# A nanobody against a BLUF domain: reading the interface

Our target is a BLUF domain-containing protein from Aurantimonadaceae, and our binder is a nanobody. The structures and binding changes we discuss all come from computation, with nothing measured at the bench.

Here is the target: MLIRLTYASQIAADRDRSDIEAIVEQSRPANQRRGITGVLAFHDGRIMQILEGPEREVLALYERIRMDDRHHGVVELQRETIDVVQFERWGMTSRPLADVLLMVDGY

And here is the starting nanobody: QVQLVESGGGLVQSGDSLRLSCTASGRTDGLRVMGWYRQAPGKRRELVADITRGGNTKYADSVKGRFTISRDNTKDTVYLQMNSLKPEDTAVYYCNAFILRDFEHYWGKGTQVTVSS

We number sequentially along each chain, without an antibody numbering scheme.

The nanobody sits against the target's strand running from V75 to R79. In CDR1, V33 rests on target V75, while R32 lies against target L77 and hydrogen-bonds to Q78 and the backbones of L77 and D105. In CDR2, N56 bonds to the backbone of target R79, and K58 sits near another positive charge, target R66.

CDR3 brings hydrophobic bulk. F98 covers target A8, V75 and L77, L100 meets target L101 and Y107, and F103 lies on target A8 and R46. Binder H105 touches target V75 and bonds to the G73 backbone.

Each candidate is built from the current lead and compared with it.

## CDR2 and CDR3 on the target's strands

We begin with T52F+D102I, and predicted affinity falls sharply. Binder T52 in CDR2 only grazes target E76 and L77, and D102 in CDR3 grazes target R46. With larger hydrophobic side chains at both, no reliable pose emerges. Crowding is plausible, but we cannot say which swap is responsible.

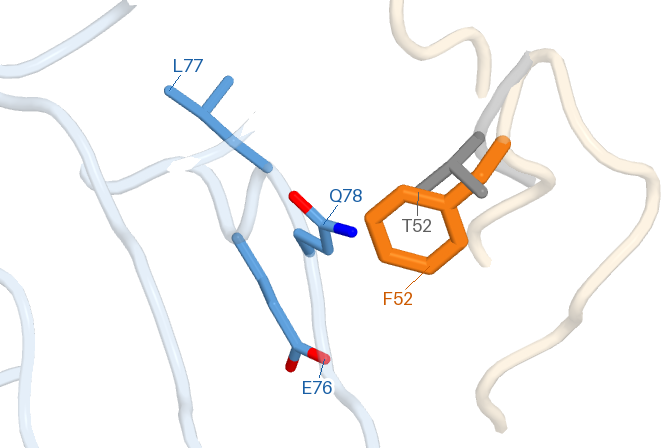
T52F beside target E76, L77 and Q78, with the old side chain gray, the new one orange and target residues blue. Throughout, dashed lines are the polar contacts of just the one model drawn; only those that persist from model to model count as bonds in the text.

R53H+N56L, both in CDR2, outperforms the start in silico and becomes the current lead. Binder R53 brushes target D105 and G106, whereas histidine makes no consistent contact. At 56, leucine trades the backbone hydrogen bond for packing against target E76 and R79, whose charged side chains have hydrocarbon stems that can suit a leucine. Elsewhere, binder K58 gains a salt bridge to target E63, and F103 reaches target L97.

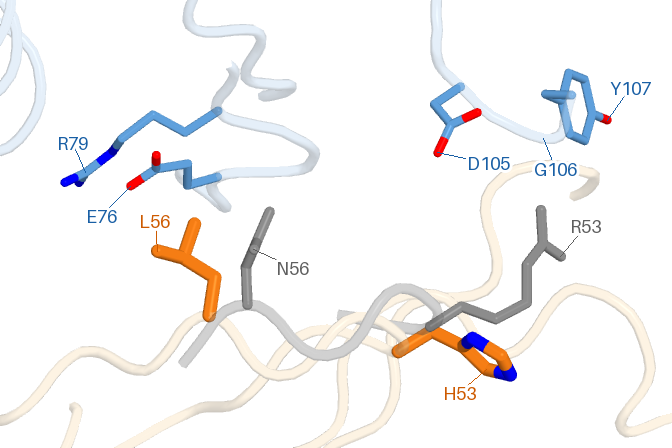
R53H+N56L with target E76, R79, D105, G106 and Y107.

L56Y+F103R is predicted to destabilize the complex severely. The leucine on target E76 and R79 becomes a bulky aromatic, and the phenylalanine on target A8, R46 and L97 becomes a cation. No dependable pose remains. Repulsion from target R46 could contribute, though the tyrosine may matter too.

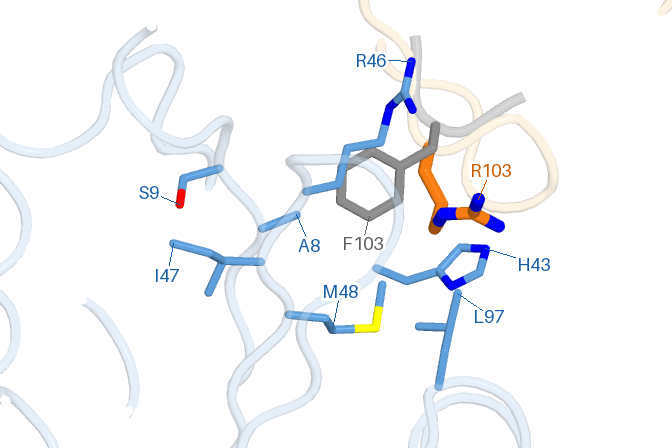
F103R with target A8, R46, M48 and L97.

With L100R+D102G in CDR3, predicted affinity decreases steeply, again without a trustworthy pose. Binder L100 packs against target L101, a hydrophobic neighbor poorly suited to arginine's charge. Glycine removes a marginal contact with target R46 and may loosen the loop, so either could be at fault.

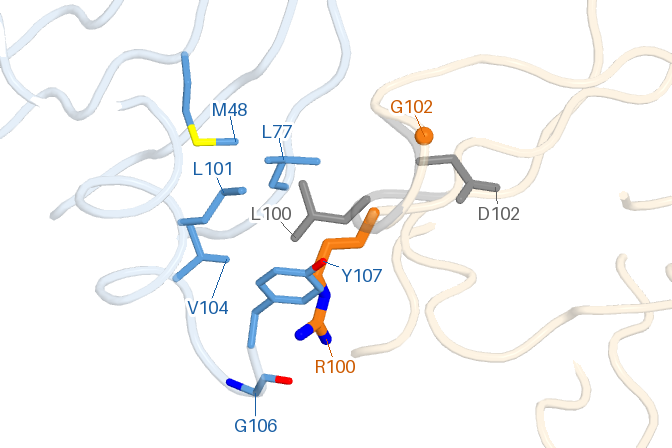
L100R+D102G laid onto the earlier design's pose, with target L77, L101, V104 and Y107.

## Around target L77 and the C-terminal loop

R32K+G54Q is computed to be favorable, and we carry both swaps forward. In CDR1, lysine keeps arginine's packing on target L77 and its bond to the D105 backbone, but gives up the bonds to Q78 and the L77 backbone. In CDR2, glutamine lightly touches target L77, D105 and G106, where glycine has no lasting contact. Binder T52 now settles against target L77. Perhaps the loops fit better, though the credit belongs to the pair.

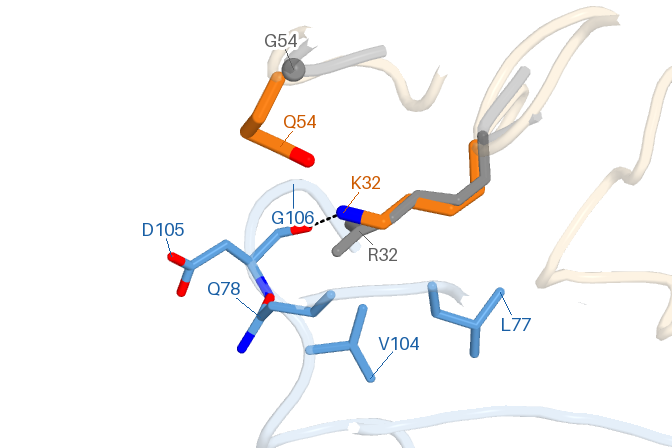
R32K+G54Q with target L77, Q78, D105 and G106.

T52I+L100S underperforms by a wide margin in silico. In the current lead, binder T52 rests on target L77, and L100 nestles among target L101, V104 and Y107. Isoleucine adds bulk, while serine is small and polar for such a hydrophobic patch. The complex cannot be placed with confidence, and the two effects remain entangled.

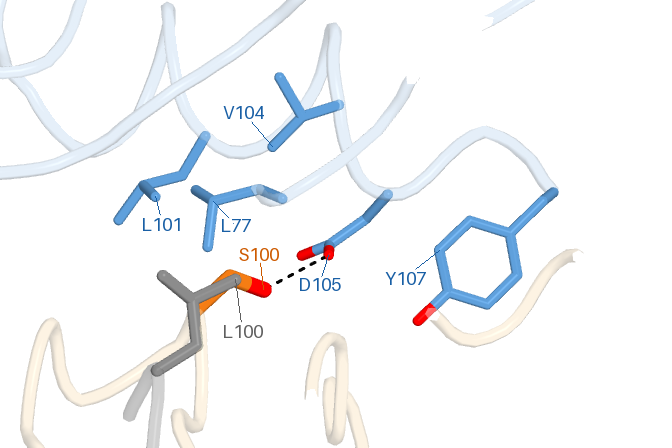
L100S with target L77, L101, V104 and Y107.

Now we reverse an earlier swap with L56N, and predicted affinity decreases. Leucine lies against target E76 and R79, while asparagine only skims R79. Because this swap stands alone, we can infer that leucine's packing helps here.

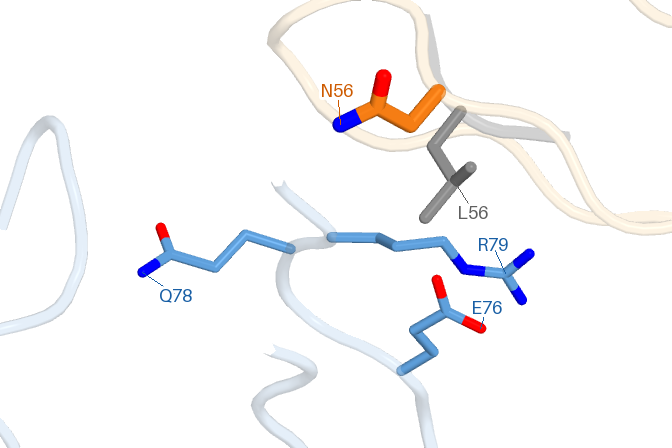
L56N with target E76, Q78 and R79.

L100A is computed to be strongly unfavorable. Of leucine's contacts with target L101, V104 and Y107, alanine retains only a faint touch on L101. The surroundings shift as well: binder K32 and T52 leave target L77, and K58 loses its salt bridge. New contacts, including binder K32 on target Y107, apparently cannot compensate. The leucine seems to help seat the whole interface.

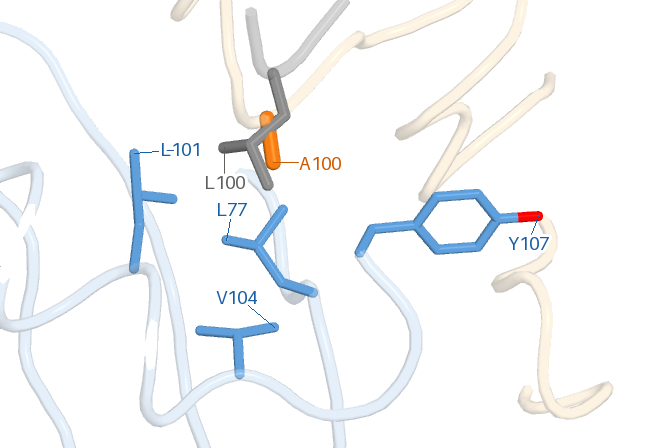
L100A with target L77, L101, V104 and Y107.

## CDR2 along the strand, CDR3 on the hydrophobic patches

For D50Y in CDR2, predicted affinity falls a long way. The aspartate has only a glancing contact with target V75, yet tyrosine leaves no credible pose. Perhaps the ring has no room, though the contacts do not establish that.

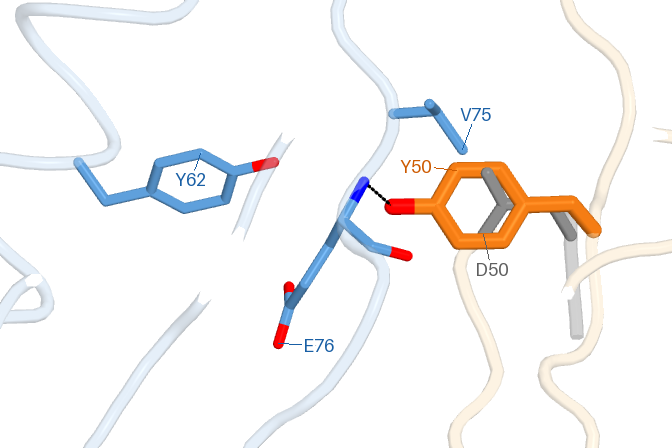
D50Y with target Y62, V75 and E76.

Q54R leaves predicted affinity essentially unchanged, so glutamine stays. Its light contacts with target L77, D105 and G106 give way to packing and a salt bridge with D105. That looks attractive, but an exposed ion pair may only repay the cost of shedding water.

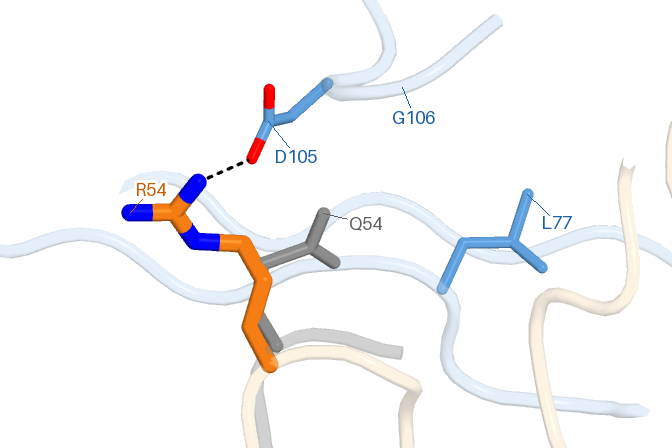
Q54R with target L77, D105 and G106.

Q54G+L56N restores two starting residues and is predicted to destabilize the complex. Glycine loses glutamine's light contacts, and binder T52 slips off target L77. Asparagine recovers its bond to the target R79 backbone but forfeits leucine's packing. Since L56N is unfavorable alone, we learn little about glycine's share.

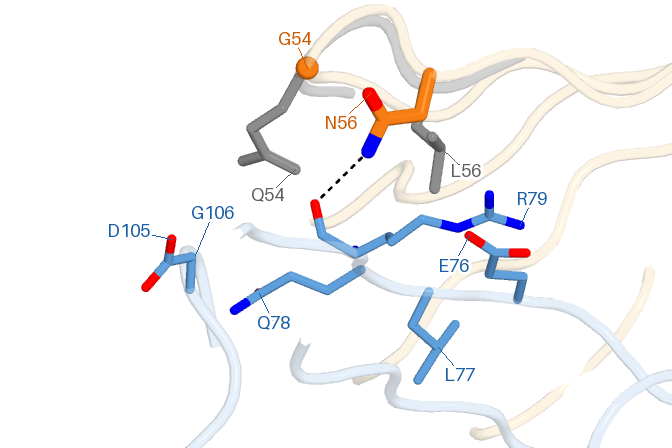
Q54G+L56N with target E76, L77, R79 and D105.

L56I+F103L underperforms heavily in silico. Isoleucine keeps target R79 but loses E76. Leucine at 103 holds target R46 and L97 and adds a backbone hydrogen bond to R46, yet abandons A8, S9 and M48. Binder E104 gains a salt bridge to target R46, while K58 loses its own and H105 loses its bond to target G73. Both swaps stay hydrophobic, which suggests that shape matters.

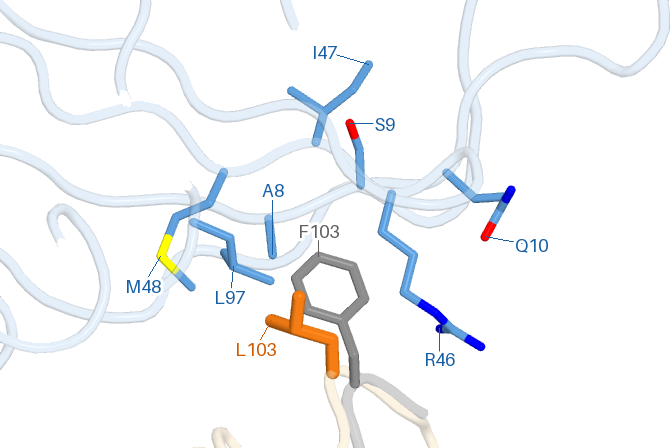
F103L with target A8, S9, R46, M48 and L97.

L100V brings a large decrease in predicted affinity. Valine still packs against target L101 but falls short of V104 and Y107. Binder H53 picks up target Y107 and F103 picks up I47, while K58's salt bridge and H105's backbone bond disappear. As with alanine, a shorter side chain seems unable to span the patch.

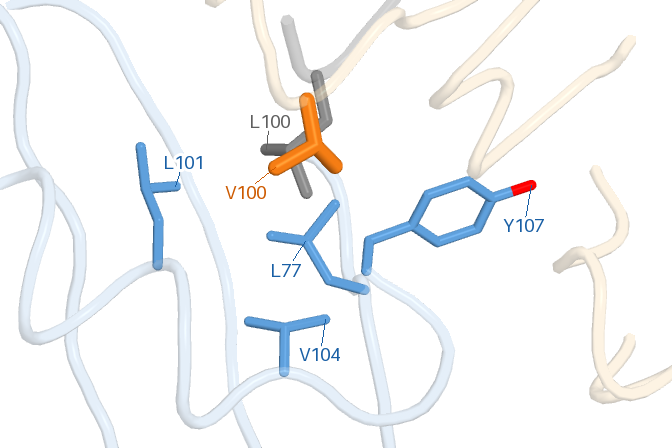
L100V with target L77, L101, V104 and Y107.

## The strand backbone and its neighbors

With T52N, predicted affinity rises, and this candidate becomes the current lead. Threonine's packing on target L77 is replaced by a hydrogen bond from asparagine to the E76 backbone. Binder Q54 now lies against target Q78 and bonds to the R79 backbone, and L100 reaches target L77. Binder L56 lets go of target E76, and H105 of V75. A small amide is well suited to a strand's available backbone groups, and it probably helps align CDR2.

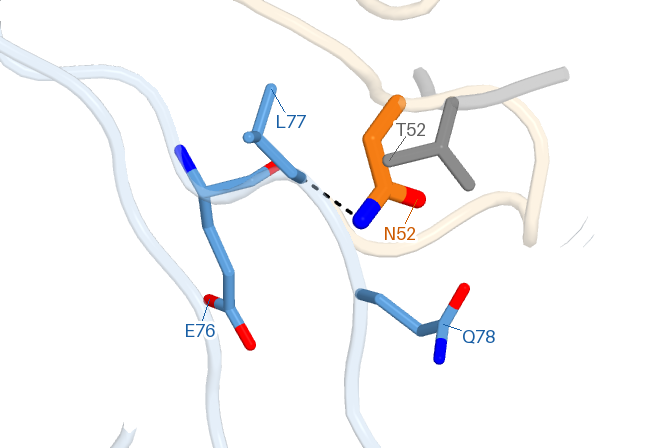
T52N with target E76, L77 and Q78.

K58R, in CDR2, is computed to be roughly neutral, and we keep lysine. Both side chains lie against target R66 and hydrogen-bond to the V74 backbone. Both also put a positive charge beside R66, so little changes chemically.

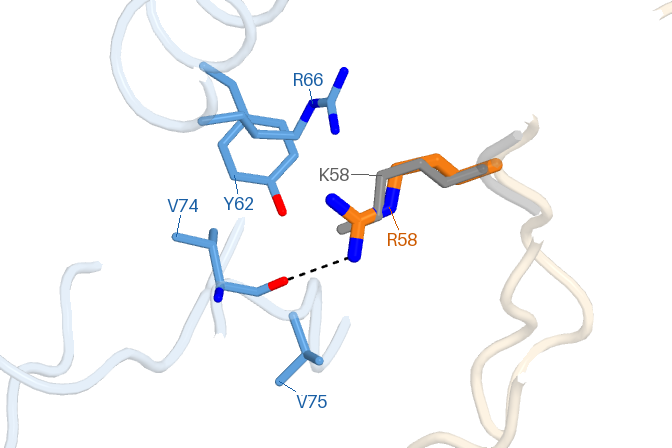
K58R with target Y62, R66, V74 and V75.

K32R+Q54R is predicted to destabilize the complex. Arginine at 32 keeps lysine's contacts and regains a bond to target Q78. Arginine at 54 forms a salt bridge with target D105, but surrenders glutamine's hold on Q78 and the R79 backbone. Binder L56 recovers target E76, while N52 loses its backbone bond and L100 loses target L77 and V104. Q54R is neutral in the earlier lead, but its surroundings have changed, so we cannot blame either swap alone.

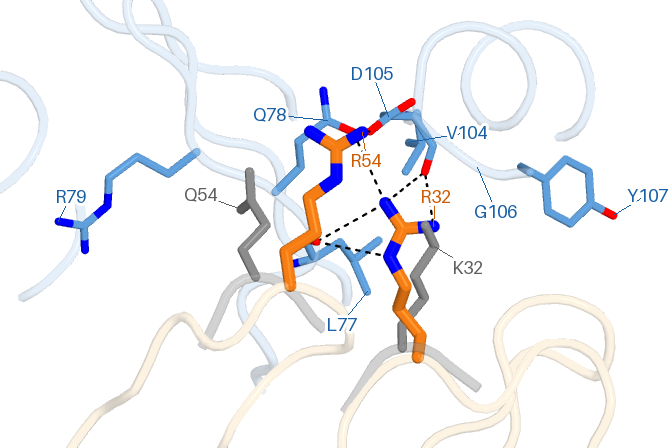
K32R+Q54R with target L77, Q78, R79 and D105.

F103L on its own underperforms in silico. Leucine again keeps target R46 and L97 and makes the backbone bond to R46, but leaves A8 and M48 uncovered. Binder L100 also loses target L77. The broad aromatic ring appears to fill this site better.

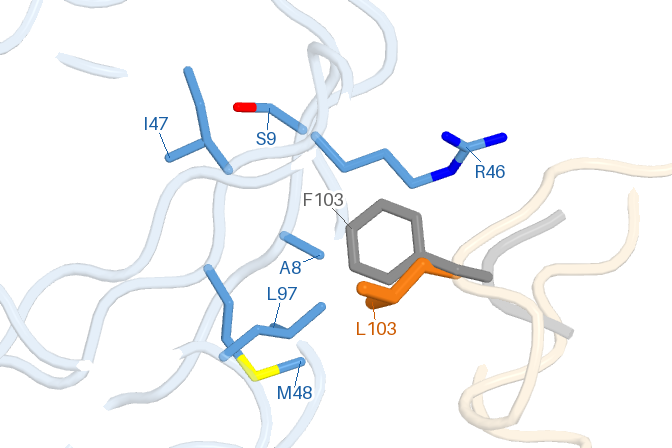
F103L with target A8, R46, M48 and L97.

## The whole interface

The best design carries R32K+T52N+R53H+G54Q+N56L. Its predicted affinity is far above that of the start, and its interface is modelled with confidence.

Its sequence is: QVQLVESGGGLVQSGDSLRLSCTASGRTDGLKVMGWYRQAPGKRRELVADINHQGLTKYADSVKGRFTISRDNTKDTVYLQMNSLKPEDTAVYYCNAFILRDFEHYWGKGTQVTVSS

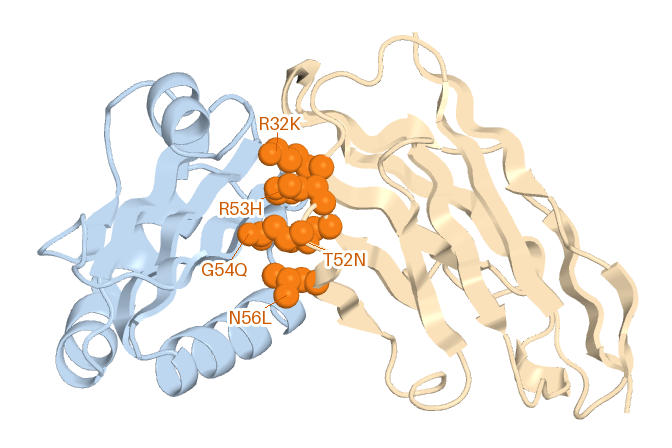
The final complex, with the target pale blue, the binder pale orange and side chains that differ from the start as orange spheres.

So what does this target want? The predictions favor hydrophobic anchors in CDR3: leucine at 100 spanning target L77, L101, V104 and Y107, and phenylalanine at 103 covering target A8, R46, M48 and L97. Binder F98 and V33 pack around target V75, and H105 bonds to the G73 backbone, though none of these is varied here.

In CDR2, they favor polar residues along the target's backbone, with N52 bonding to E76, H53 to L77 and Q54 to R79, followed by leucine at 56 against target R79. N52 and L56 have support from single swaps. H53, Q54 and CDR1's K32, which links target L77 and D105, each enter as part of a pair. Binder position 58 accepts lysine or arginine.

The predictions argue against shortening L100, replacing F103 with leucine, or putting tyrosine at 50. Larger hydrophobes at 52 and arginine at 100 or 103 are suspect too, although we see them only in pairs. And a salt bridge to target D105 brings no computed gain, so judge a new contact by what happens to the rest of the interface.